# Nanobody design against a CBS domain-containing protein from Methanosarcinales

Target sequence: MPENYSDIFIRDIMTQDVIAVHEDDPVEHIFELFDKYHFNTYPVVNNEGKLTGIIDQDIMLEIIMFHRIPCTKHTHMAAVRSLGESAREIMIPHPVTISPDENLHDAADMMLKHHINRVCVVENDKLVGIISKKNIISEVYKRKEVE

Starting nanobody, numbered sequentially along the chain: QVQLVESGGGLVQAGGSLRLSCAASGNITKIYRMGWYRQTPGSQRELVATIHYIDNRPAGNTNYVDSVKGRFTISGDNAKNTVYLQMSSLKPEDTAVYYCNLFLATVRGGPVQVYWGQGTQVTVSS

Folding the sequences together gives this model.
Amino acid sequence: MPENYSDIFIRDIMTQDVIAVHEDDPVEHIFELFDKYHFNTYPVVNNEGKLTGIIDQDIMLEIIMFHRIPCTKHTHMAAVRSLGESAREIMIPHPVTISPDENLHDAADMMLKHHINRVCVVENDKLVGIISKKNIISEVYKRKEVE
Amino acid sequence: QVQLVESGGGLVQAGGSLRLSCAASGNITKIYRMGWYRQTPGSQRELVATIHYIDNRPAGNTNYVDSVKGRFTISGDNAKNTVYLQMSSLKPEDTAVYYCNLFLATVRGGPVQVYWGQGTQVTVSS
């Protein structure tokens, strides 16, 4: 019989150490984060730590293609700086979120319904983590090994 | 708990210089951003300068509001969790209370943590 996974809570499987971006951070810093770290999505927060948006790799590619940034002399960051834009201006506002008290099945349903790979986890209007398809798949695999 | 302690404010004549410092102490986990804001009575706090951290180190990536570019420099001390604002060619319009700001990453499912200092007054006389 397949398990419904109702006893596996998001707080227990989510990525808990998340670097958030501030709304006022320059786009050039966001490029540095994508270059330095292997995250595909960065949540955006305000001065109170509340989630206000997300920035993913697709947004960064759109900026590159729309502004026709030259690649010939490693001028990528210089071209980005000349835009003068911040995270607030490029983010996807009002992202879909989930509570850490929901279960693995709820997270999977949300990801499939909205065609997304990652969901910000919010508790009391504050960012507390990110849950991904990889987190879910890894947890299911782990449980099969114990059985 | 985290505390931020600003110092270095004061009275200076136009054209002069000041160096502000902000030391972070307490249970400091993973810093990703420190910065300086300023505020005059009746106005919202204005971003002045930020320095970003990569791998818990001030990485040298900095941002400035246009009105201070070329006059102010933000820098960090990796050993002390301290940032500095070197203020040169000061103008009367730089008069404000300067606040230090610290952002920590989420840790163990806790929320993003944002801290502010108490502020230090900078007064530039003409």
């Amino acid at each position: 019989m397949p398990e419904n996974y109702s006893d596996i809570f998001i707080r227990d499987i989510m990525t808990q150490d998340v670097i958030a971006v501030h709304e006022d951070d320059p786009v050039e810093h966001i490029f540095e984060l994508f270059d330095k770290y292997h995250f595909n999505t960065y949540p955006v927060v305000n001065n109170e730590g509340k989630l206000t948006g997300i920035i993913d790799q697709d947004i960064m590619l759109e900026i590159i293609m729309f502004h026709r940034i030259p690649c010939t002399k490693h001028t990528h960051m210089a071209a980005v700086r000349s835009l003068g834009e911040s995270a607030r201006e490029i983010m996807i506002p009002h992202p879909v979120t989930i509570s850490p008290d929901e279960n693995l099945h709820d997270a999977a349903d949300m990801m499939l319904k909205h065609h997304i790979n990652r969901v910000c986890v919010v508790e009391n209007d504050k960012l507390v983590g990110i849950i991904s398809k990889k987190n879910i798949i890894s947890e299911v695999y782990k449980r099969k090994e114990v059985e | 708990q985290v505390q931020l302690v600003e110092s270095g404010g004061g009275l200076v004549q136009a054209g002069g210089s000041l160096r502000l410092s902000c030391a972070a102490s307490g249970n400091i986990t993973k810093i990703y951003r420190m910065g300086w804001y300023r505020q005059t009575p009746g106005s919202q706090r204005e971003l002045v300068a930020t320095i970003h951290y990569i791998d818990n180190r001030p990485a040298g990536n900095t941002n400035y509001v246009d009105s201070v570019k070329g006059r102010f420099t933000i820098s960090g001390d990796n050993a002390k969790n301290t940032v500095y604002l070197q203020m040169s060619s000061l103008k009367p319009e730089d008069t404000a209370v300067y606040y230090c700001n610290l952002f920590l990453a989420t840790v163990r499912g806790g929320p993003v943590q944002v801290y502010w200092g108490q502020g230090t007054q900078v007064t530039v006389s003409s």

All structures and binding effects described here come from computation, not from measurement.

Trial 1. The Y32S/H52N variant looks like a better binder than the starting design in the prediction. In CDR1, Y32 rests against target I19 and A20 and hydrogen-bonds to the A20 backbone, whereas serine only grazes A20. In CDR2, asparagine keeps the histidine's hydrogen bond to target D25 and its contact with H29. Binder N63 also loses its contact with target P26. The thinner set of contacts does not explain the gain, and neither substitution can be credited alone. Both are carried into the template, the best design so far, on which the next trial is built.

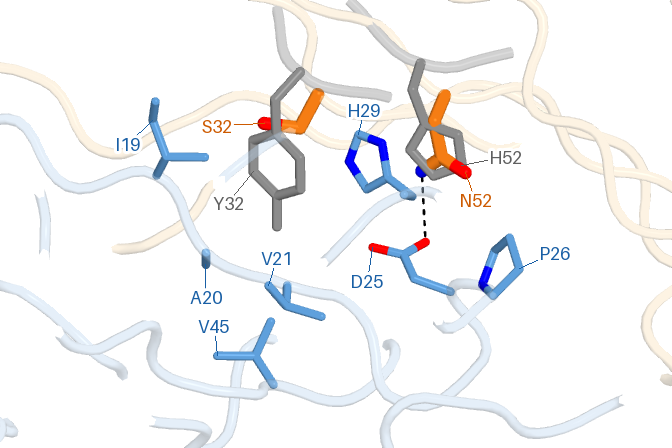
Y32S/H52N near target I19, A20, D25 and H29, with old side chains in gray, new ones in orange and target residues in blue. Dashes in these pictures mark polar contacts in a single prediction; the text counts only contacts that most of the models share.

Trial 2. I54T probably brings a large loss in predicted affinity. In the template, I54 of CDR2 lies against H29, E32 and K36 on a target helix. The smaller, more polar threonine makes no lasting contact, which suggests that this surface needs a longer nonpolar side chain. Binder L47 also loses contact with target D24, and binder D55 loses its hydrogen bond to target Y37. The template keeps I54.

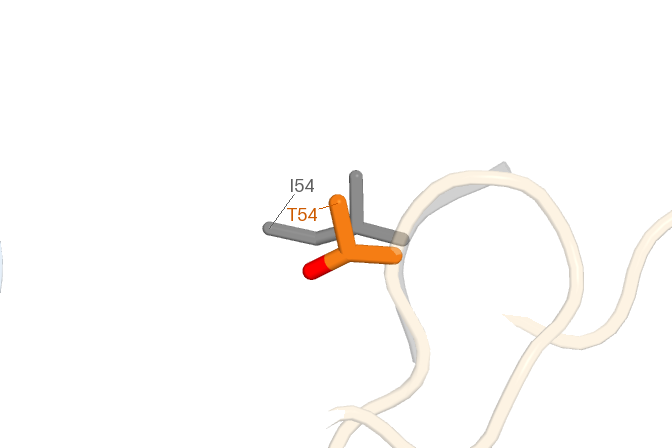
I54T, with the old binder laid onto the new pose and no target residue close enough to be drawn.

Trial 3. N52K is predicted to strongly destabilize the complex with the target. Binder N52 hydrogen-bonds to target D25 and sits against H29. Lysine could in principle pair with the aspartate, but the variant cannot be placed reliably on the target. A long, charged side chain may fit poorly in a site that accepts asparagine or histidine, especially as binder R33 already pairs with D25. N52 stays.

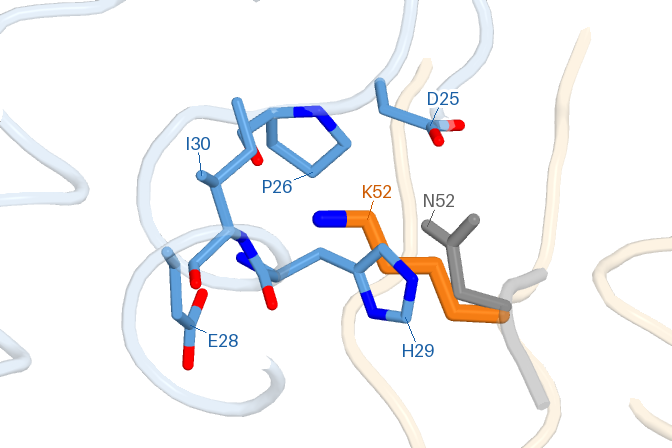
N52K laid onto the earlier design's pose, near target D25, P26, E28 and H29.

Trial 4. In terms of modelled binding, R33H/G109A makes the binder far inferior to the template. R33 in CDR1 lies against target H22 and forms a salt bridge with D25, while the backbone of G109 in CDR3 hydrogen-bonds to target Q16. The variant has no dependable binding geometry. Histidine is shorter than arginine and mostly neutral, and alanine restricts a backbone that glycine leaves flexible, so either could be responsible. Neither is kept.

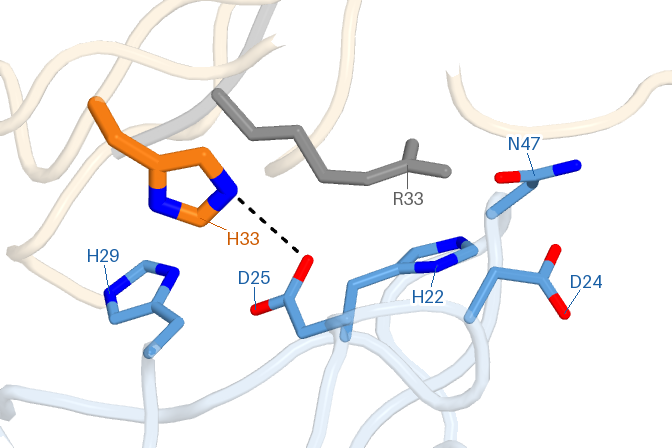
R33H with target H22, D24, D25, H29 and N47.

Trial 5. Compared with the template, the binder carrying I54E/G110L shows a large loss of predicted affinity. Before the change, I54 covers target H29, E32 and K36, and G110 in CDR3 only brushes target L127 and V128. Afterwards, the binder's placement is too uncertain to assign contacts. Glutamate may be repelled by target E32, and leucine may crowd or reshape the loop, but the two effects cannot be separated. The template is unchanged.

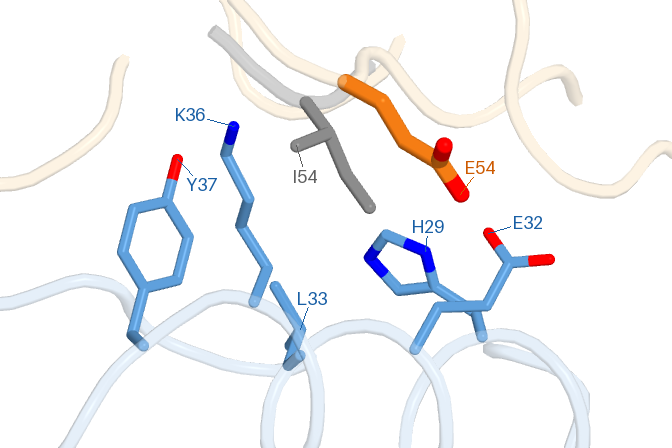
I54E laid onto the earlier design's pose, beside target H29, E32, L33, K36 and Y37.

Trial 6. Under Y53W/V114L, computed binding to the target is essentially unaffected. Position 53 in CDR2 skims target H29 with either aromatic ring, and position 114 in CDR3 leans on target N47 with either aliphatic side chain. These conservative substitutions appear to preserve what each position does. Binder R33 gains a salt bridge with target D24, without a net benefit. The pair is not adopted.

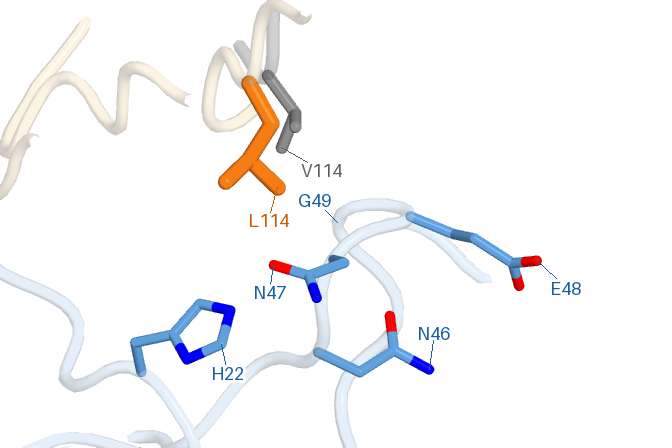
V114L with target H22, N46, N47, E48 and G49.

Trial 7. The T106I variant is predicted to be a better binder than the template. T106 in CDR3 hydrogen-bonds to the backbone of target Q16 and V18. Isoleucine has no hydroxyl, but it makes a main-chain hydrogen bond with V18 and settles against target V18, L127 and V128. Covering this hydrophobic patch is the likely source of the gain. Nearby, the backbone of binder R108 replaces that of G109 as a hydrogen-bond partner for target Q16. T106I joins the template.

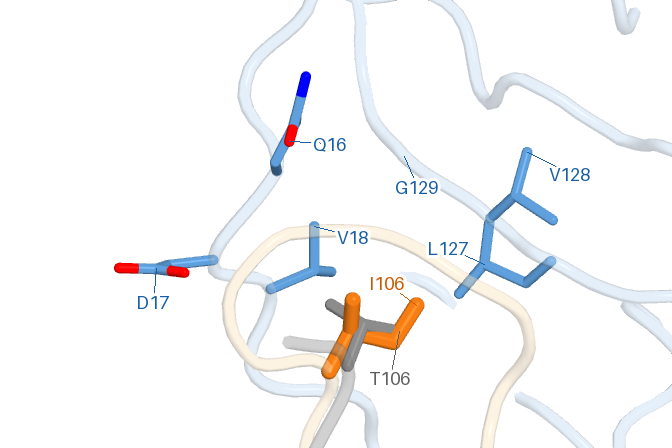
T106I with target Q16, D17, V18, L127, V128 and G129.

Trial 8. The computed read on I31N is a probable gain in affinity. I31 in CDR1 has no persistent contact with the target, whereas the asparagine hydrogen-bonds to target Y37, a suitable partner for an amide. CDR3 also shifts: binder V107 takes over from I106 the main-chain hydrogen bond with target V18, and binder A105 forms another with target A20. Binder N63 regains target P26, while binder D55 loses its bond to target Y37 and binder F103 leaves A20. The benefit may come from the new side-chain bond, the rearranged backbone pairing or both. I31N is carried forward.

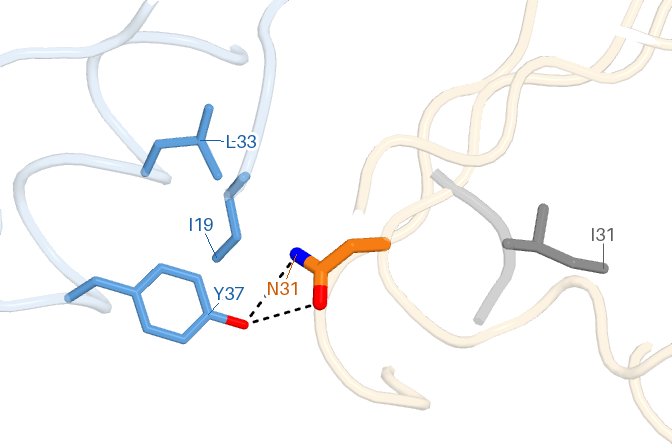
I31N, with the old binder laid onto the new pose, near target I19, L33 and Y37.

Trial 9. R33Q/F103Y greatly destabilizes the modelled complex. In the template, both residues lie against target H22, with R33 also pairing with target D25 and F103, in CDR3, touching target V45. No trustworthy arrangement emerges for the variant. Glutamine removes the charge needed for the salt bridge, and tyrosine adds a hydroxyl at a partly nonpolar contact, so either or both may do the damage. Both are discarded.

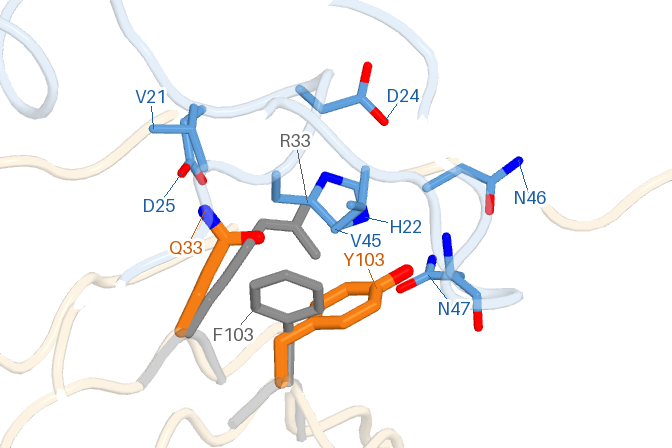
R33Q/F103Y laid onto the earlier design's pose, near target H22, D24, D25, V45 and N47.

Trial 10. R33L is expected to leave the binder far inferior to the template at binding the target. Leucine offers a nonpolar surface that might meet target H22, but it cannot replace the arginine's salt bridge with target D25, and the variant finds no convincing docked position. As a single substitution, this shows that replacing R33 can be enough to upset the predicted interface. The template keeps R33.

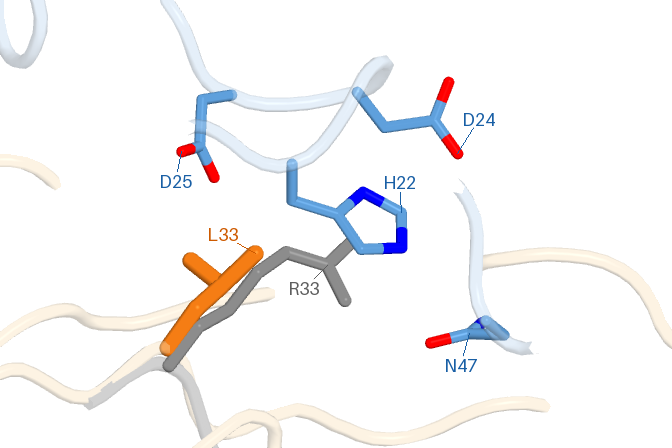
R33L laid onto the earlier design's pose, near target H22, D24, D25 and N47.

Trial 11. Relative to the template, the binder carrying I54N shows a loss of predicted affinity. Binder I54 now spans target H29, E32, L33, K36 and Y37. Asparagine trades this broad contact for a hydrogen bond to E32, and binder F103 picks up a contact with target V21. As with threonine, a polar side chain seems a poor substitute for one that covers L33 and the carbon-rich parts of its neighbours. I54 stays.

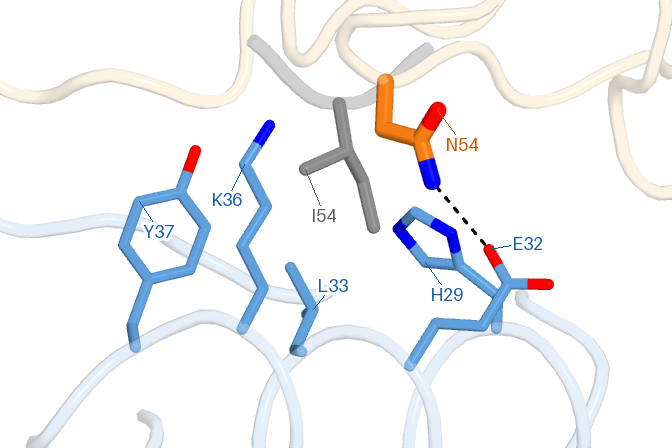
I54N with target H29, E32, L33, K36 and Y37.

Trial 12. With D55N, predicted binding is about the same. D55 in CDR2 forms a salt bridge with target K36 in the starting design, but in the current template it makes only glancing contact with target K36 and Y37. Asparagine does likewise, so the negative charge appears to contribute little at this stage. The substitution is not kept.

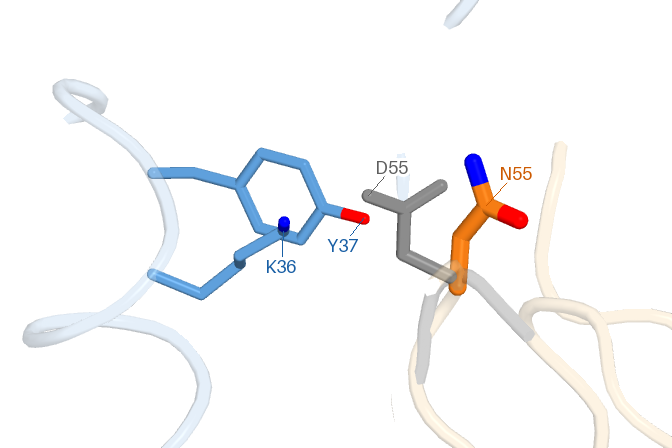
D55N with target K36 and Y37.

Trial 13. The F103M variant looks like a much worse binder than the template in the prediction. The phenylalanine ring rests on target H22 and V45, whereas with methionine the binder's position on the target is unresolved. Methionine is also hydrophobic, so the flat, rigid shape of the ring probably matters in addition to its nonpolar character. F103 is retained.

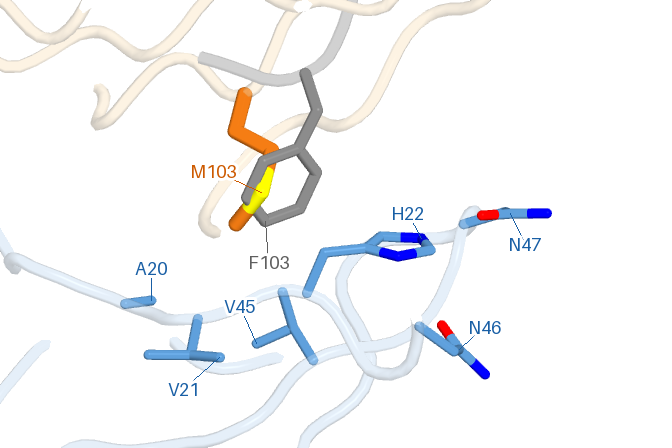
F103M with target A20, V21, H22, V45, N46 and N47.

Trial 14. R57L probably makes no real difference to computed affinity. R57 in CDR2 only just reaches target E32 and K36, and leucine has no stable contact at all. This arginine seems peripheral, which would explain why its charge can go at little cost. The template stays as it is.

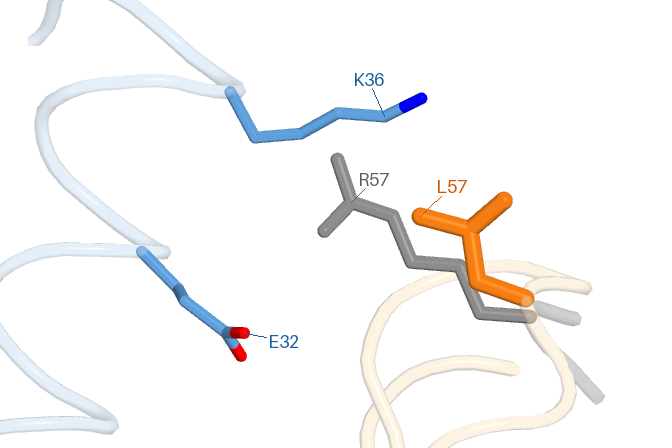
R57L with target E32 and K36.

Trial 15. The predicted outcome of R33T is a much less stable complex. Threonine still hydrogen-bonds to target D25, but the salt bridge and the contact with target H22 are gone. New contacts from binder F103 to target A20 and V21 do not compensate. A neutral hydrogen bond apparently cannot stand in for the charge and reach of arginine, in line with the variants carrying histidine, glutamine or leucine here. R33T is dropped.

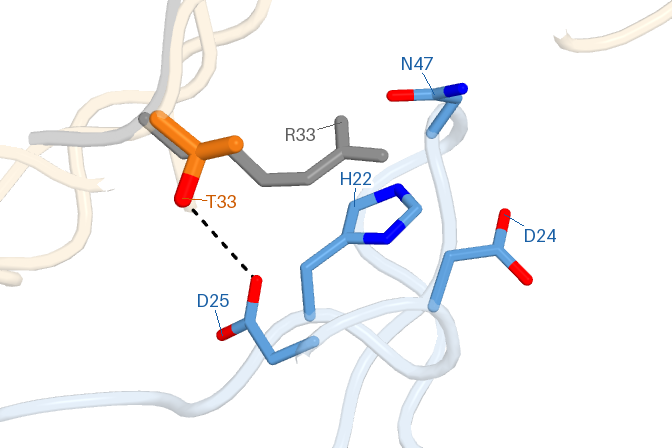
R33T with target H22, D24, D25 and N47.

The best design overall is the template from trial 8, which carries I31N/Y32S/H52N/T106I. It is predicted to bind far better than the starting design, and its interface is modelled with confidence.

Final sequence: QVQLVESGGGLVQAGGSLRLSCAASGNITKNSRMGWYRQTPGSQRELVATINYIDNRPAGNTNYVDSVKGRFTISGDNAKNTVYLQMSSLKPEDTAVYYCNLFLAIVRGGPVQVYWGQGTQVTVSS

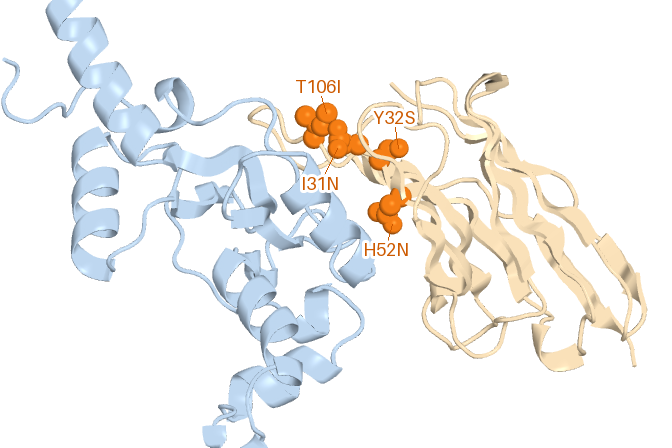
The whole final complex, with the target in pale blue, the binder in pale orange and the side chains that differ from the start as orange spheres.

Against this target, the predictions favor an interface anchored by binder R33, F103 and I54. Position 33 needs a long, positive side chain that lies along target H22 and pairs with D25. Position 103 does best with a phenyl ring against target H22 and V45, and position 54 with a branched hydrophobic side chain on the target surface from H29 to Y37.

Around these anchors, the predictions favor small amides: binder N31 facing target Y37, and binder N52, introduced only together with S32, facing target D25. In CDR3 they favor isoleucine over threonine at 106, in a loop that pairs with the target backbone and covers target V18, L127 and V128. In the final design, binder V107 occupies that patch while I106 rests on target D17.

Binder positions 53, 55, 57 and 114 tolerate the substitutions tried, with no predicted gain. The changes to avoid are replacing R33, putting a polar residue at 54, lysine at 52 and methionine at 103. G109A, G110L and F103Y occur only in pairs that fare badly, so their individual effects remain unknown.